# Side-chain edits in a minibinder designed against ribosomal protein bL27

The target was the bacterial large ribosomal subunit protein bL27.

Target sequence: MLLIKKINLQFFASKKGVGSTKNGRDSNPKYLGAKKSDGEFAKSGQIIYRQRGTKIYPGKNVGLGRDHTLFAKIDGIVKFTKFGDNKTKVSVIAK

Starting binder sequence: SPKVEAAEIRLINFHKDLMDMQEIYNRHKRERSKMAPASLRMLRGMRIEFRRLQRELIELIEQQ

Folding the sequences together gives this model.
């Protein structure tokens, strides 16, 4: 309980969104897969890959969003690479 | 506990990505970028997912 209280206090002391939000219109997207190809430019915040599980992992400058979605953290070039035991990650290289 | 530790790490890592999306949204909003609405939708969904991960961690700790 003390650990949970500590974590919750720290995270909730950071700013939470205070505005009301509408229900997400993209909570059930029509299709999955790569939204950016290898070598393609992505702006920060753009979705790179939508998936149901962790088929592709977030690499450098890539974050994990809702629903296992991968997004670019910076502007740059998308790069898919293999790592470990046949796992694939996607990174964004600054340019 | 290994399960609790894994859940803590997952929560911490997701929180870092949430903070990065918050900053991305803040910048797009400041710049009046067309990316702001999509960034906000992602940010709101990530807040919901973050609360789910918190509940998961709490439940694992209570199982100890």
């Amino acid at each position: 309980m003390l650990l949970i209280k500590k974590i919750n206090l720290q995270f909730f002391a950071s700013k939470k969104g205070v505005g009301s939000t509408k229900n997400g219109r993209d909570s059930n997207p029509k299709y999955l897969g790569a939204k950016k190809s290898d070598g393609e430019f992505a702006k920060s915040g753009q979705i790179i890959y939508r998936q149901r599980g962790t088929k592709i992992y977030p690499g450098k400058n890539v974050g994990l969003g809702r629903d296992h979605t991968l997004f670019a953290k910076i502007d740059g070039i998308v790069k898919f690479t293999k790592f470990g035991d046949n796992k694939t990650k996607v990174s964004v290289i600054a340019k | 506990s290994p399960k609790v530790e894994a859940a803590e790490i997952r929560l911490i890592n997701f929180h870092k990505d949430l903070m990065d999306m918050q900053e991305i949204y803040n910048r797009h909003k400041r710049e009046r970028s067309k990316m702001a609405p999509a960034s906000l939708r992602m940010l709101r969904g990530m807040r919901i997912e973050f609360r789910r991960l918190q509940r998961e961690l709490i439940e694992l700790i209570e199982q100890q």

All structures and outcomes were computed predictions of the interface and its quality, and none was tested by experiment.

## 1. M21Q

M21Q, in binder helix 1, was far inferior by the score to the starting design, which remained the running best. M21 had packed against target F71, whereas the mutant could not be placed reliably on the target. A polar amide was probably a poor substitute for a flexible, nonpolar side chain beside that aromatic ring.

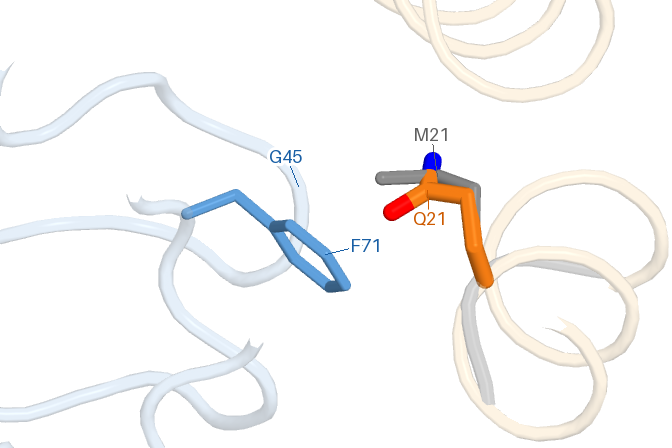
Binder edit M21Q with target G45 and F71, showing the old side chain in gray, the new one in orange and target residues in blue. Only one of the repeated predictions is pictured each time, with dashes for its possible hydrogen bonds; the text counts only contacts that most of the models share.

## 2. R27T

By the score, the helix 1 edit R27T was far inferior to the running best. R27 had only grazed target S44, yet with threonine no dependable binding mode was predicted. A β-branched residue may have weakened the helix, but the marginal contact alone did not explain the loss.

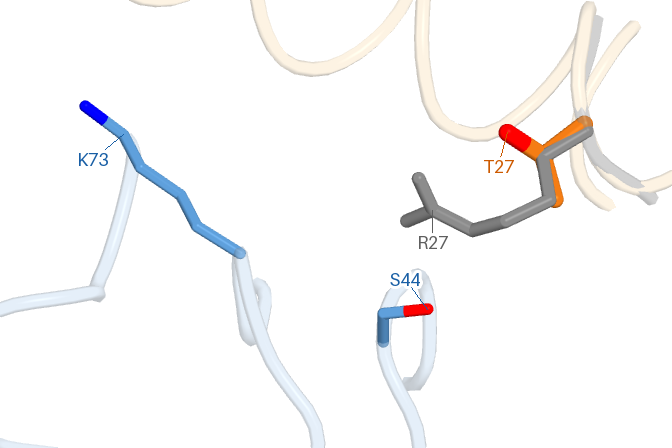
Binder edit R27T with target S44 and K73.

## 3. L11E

L11E in helix 1 gave a mutant far inferior by the score. L11 had no persistent target contact, so the contacts did not account for the uncertain placement that followed. Exchanging leucine for a charged residue may have disturbed the binder's own packing.

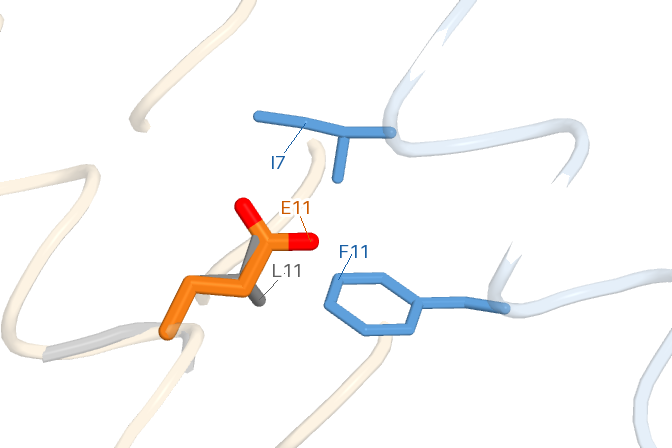
Binder edit L11E near target I7 and F11.

## 4. I24L

The I24L mutant was far inferior to the running best by the score. In helix 1, I24 had nestled against target S44, G45, F71 and K73, but leucine yielded no trustworthy complex. Since these side chains are equal in size and similarly nonpolar, the site appeared to select for shape.

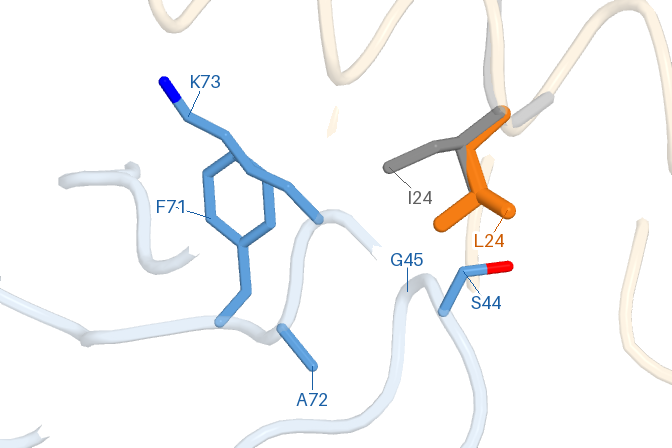
Binder edit I24L among target S44, G45, F71, A72 and K73.

## 5. D20E

With D20E in helix 1, the design became far inferior by the score. D20 had lain against target K73 and formed a salt bridge with it, whereas the mutant's position was unresolved. Glutamate kept the negative charge, suggesting that its extra methylene spoiled the geometry.

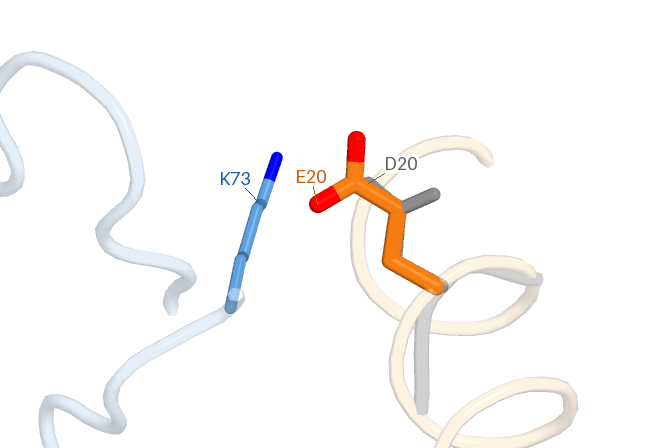
Binder edit D20E beside target K73.

## 6. H15I

H15I, another helix 1 edit, proved far inferior by the score. H15 had made no lasting contact with the target, yet the mutant lacked a reliable docking position. The contacts offered no explanation.

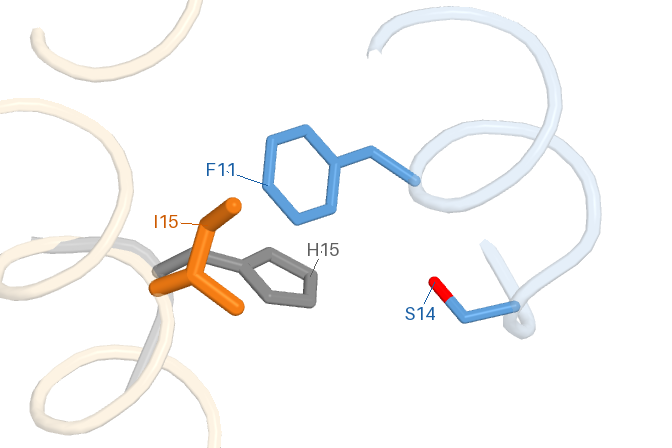
Binder edit H15I with target F11 and S14.

## 7. M42F

In helix 2, M42F was far inferior by the score to the running best. M42 had rested on target I47, G65 and T69, and no convincing complex emerged with phenylalanine. A rigid ring was perhaps unable to follow a surface that the flexible methionine could fit.

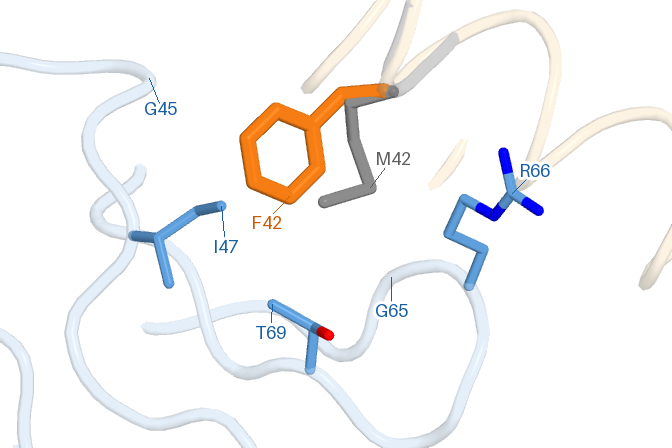
Binder edit M42F with target G45, I47, G65, R66 and T69.

## 8. M35A

The helix 2 edit M35A left the design inferior by the score. M35 had packed against target Q46, whereas alanine maintained no target contact. The binder shifted and its Q54 met target F11, but this apparently did not make up for removing the longer side chain.

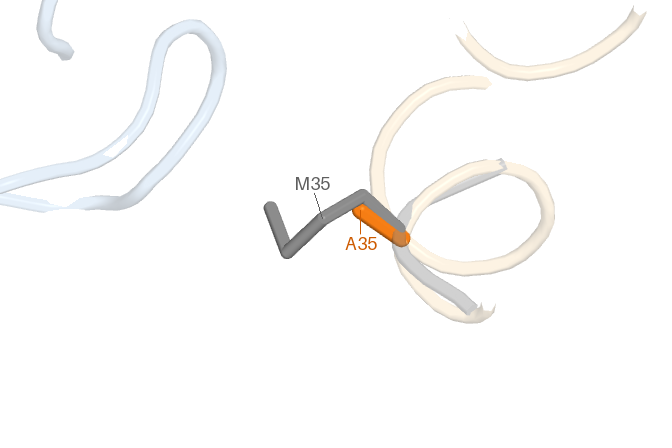
Binder edit M35A, with no target residue close enough to be drawn.

## 9. M21I

M21I was far inferior to the running best by the score. The helix 1 methionine had contacted target F71, and with isoleucine the arrangement of the complex became uncertain. Taken with M21Q, this suggested that neither similar length nor nonpolar character sufficed alone, and that the site favored a side chain both unbranched and nonpolar.

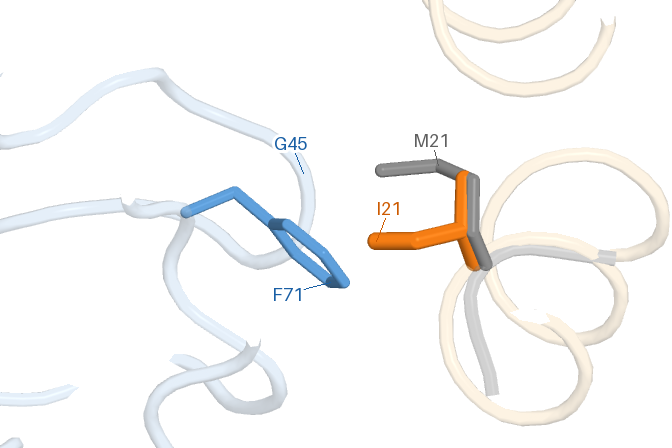
Binder edit M21I with target G45 and F71.

## 10. I24Y

By the score, I24Y in helix 1 was far inferior. The fit of I24 against target S44, G45, F71 and K73 gave way to a complex that could not be modelled with confidence. Tyrosine was probably too bulky, in keeping with the shape preference inferred from I24L.

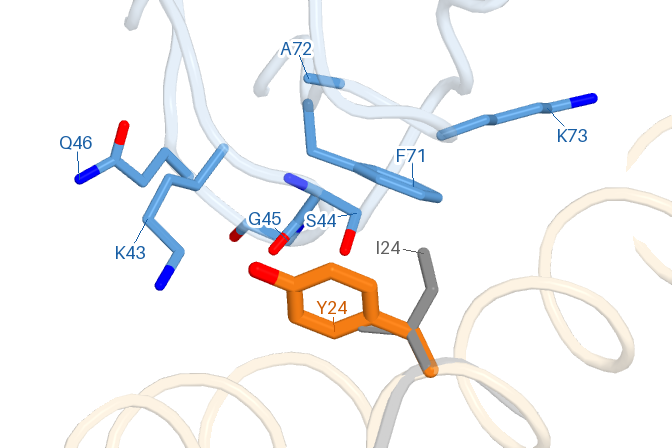
Binder edit I24Y among target residues including S44, G45, F71 and K73.

## 11. N13Y

N13Y in helix 1 was superior by the score, and this mutant became the running best. Neither asparagine nor tyrosine touched the target consistently, although the binder shifted its position. An indirect effect on the helix or its placement was possible, but no direct contact explained the gain.

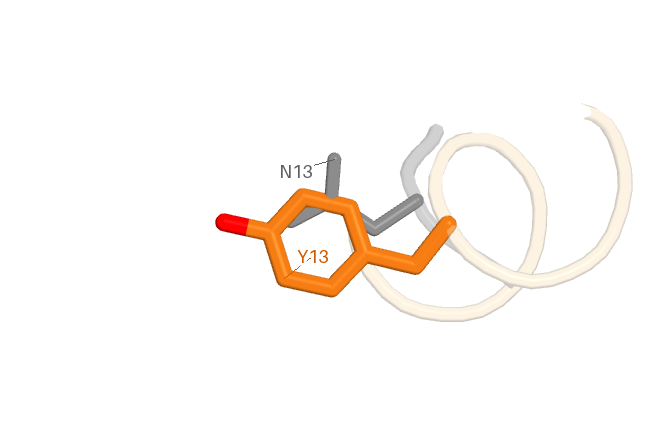
Binder edit N13Y, with no target residue near enough to be shown.

## 12. H28D

Adding H28D to the N13Y design made it far inferior by the score. H28, in helix 1, had formed a hydrogen bond to the backbone of target S44, whereas the mutant had no well-defined placement. Aspartate is shorter and normally cannot donate a side-chain hydrogen bond, so it probably could not preserve this link.

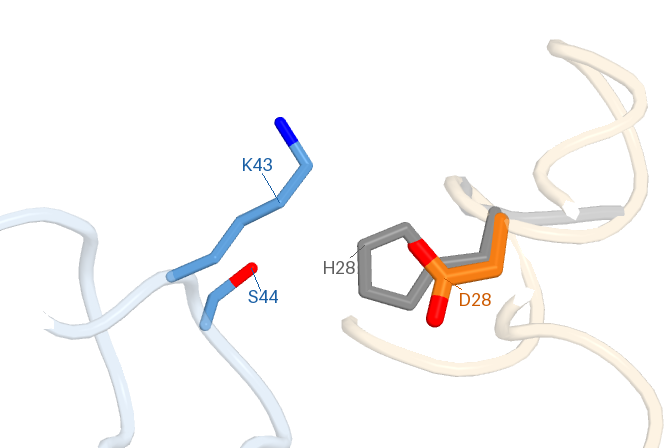
Binder edit H28D with target K43 and S44.

## 13. D17N

The helix 1 edit D17N was superior by the score and was carried forward with N13Y in the running best. D17 had packed against target G63, hydrogen-bonded to the backbone of target L64 and formed a salt bridge with target K73. N17 gave up the salt bridge but kept the other interactions, and both it and binder Y13 now packed against target L64. A neutral amide, able to donate and accept hydrogen bonds, may have suited this exposed strand better than a carboxylate.

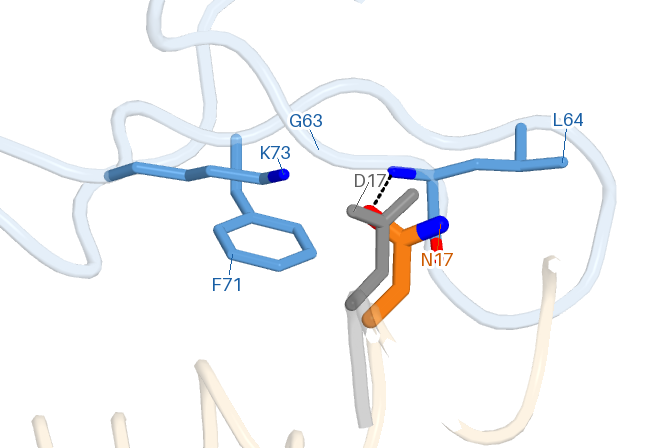
Binder edit D17N with target G63, L64, F71 and K73.

## 14. E8L

Compared with the running best, E8L in helix 1 was inferior by the score. E8 had just brushed target M1, and leucine found no regular partner. So faint a contact explained little, although a nonpolar side chain left exposed may have been unfavorable.

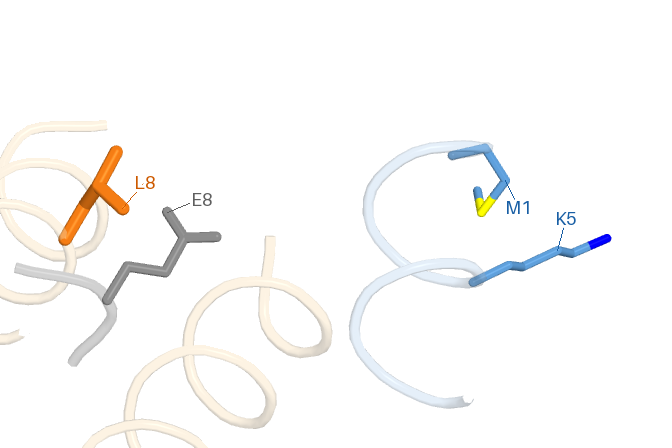
Binder edit E8L near target M1 and K5.

## 15. I48D

I48D in helix 2 was roughly equivalent by the score and was not carried forward. I48 had only skimmed target R66, and aspartate formed no lasting contact despite its complementary charge. The position seemed to contribute little to the interface.

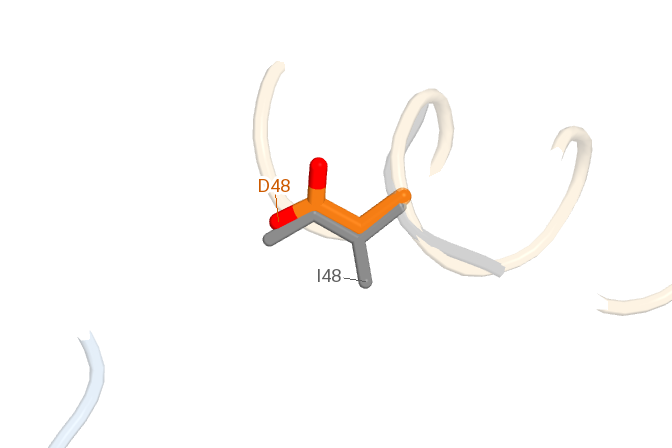
Binder edit I48D, with no target residue within drawing distance.

## 16. S33E

S33E, in the loop between the binder's helices, was far inferior by the score. Serine had no stable target contact, whereas glutamate formed a salt bridge with target K43. However, the binder moved, its Y13 left target L64, and its M35 left target K43 and Q46. The new charge pair may have drawn the binder away from more valuable packing.

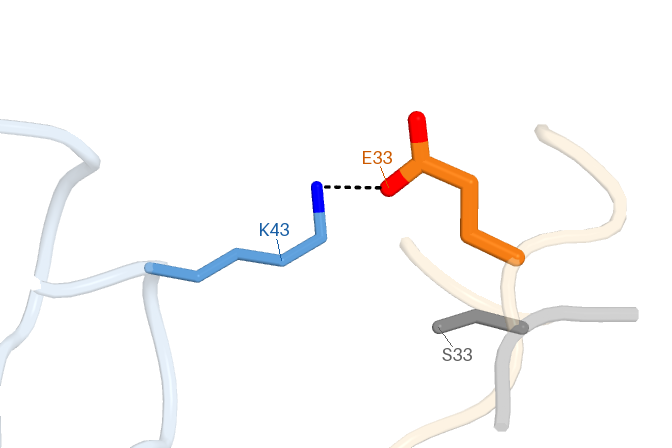
Binder edit S33E beside target K43.

## Final design and target preferences

The best design overall carried N13Y and D17N. It was far superior to the starting design by the score, and its interface was predicted with confidence.

Final binder sequence: SPKVEAAEIRLIYFHKNLMDMQEIYNRHKRERSKMAPASLRMLRGMRIEFRRLQRELIELIEQQ

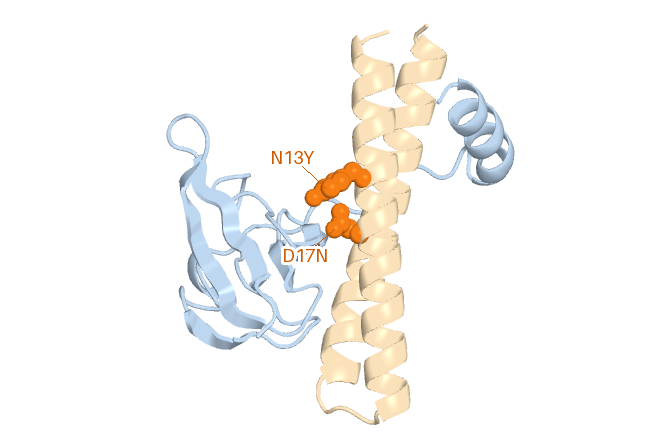
The whole final complex, with the target in pale blue, the binder in pale orange and the side chains from N13Y and D17N as orange spheres.

The predictions favored a closely fitted nonpolar patch around target F71, with binder M21, I24 and M42 preferred over every replacement tried. Methionine's flexibility appeared to suit positions 21 and 42, and isoleucine's shape position 24. Binder M35 extended the packing to target K43 and Q46. Binder F14, M46, E49 and Q54 also contacted the target but were never varied.

Around this patch, the predictions favored a neutral amide at binder position 17 for the backbone of target L64, with tyrosine at position 13 packing alongside. They also preferred a short acidic side chain at position 20 for target K73, and arginine and histidine at positions 27 and 28, both hydrogen-bonded to target S44 in the final model. They disfavored altered branching or added bulk in the patch, truncation of binder M35, and a loop salt bridge gained at the expense of packing. Binder E8, L11 and H15 were also better retained than replaced as tried, so having little target contact did not make a position safe to edit.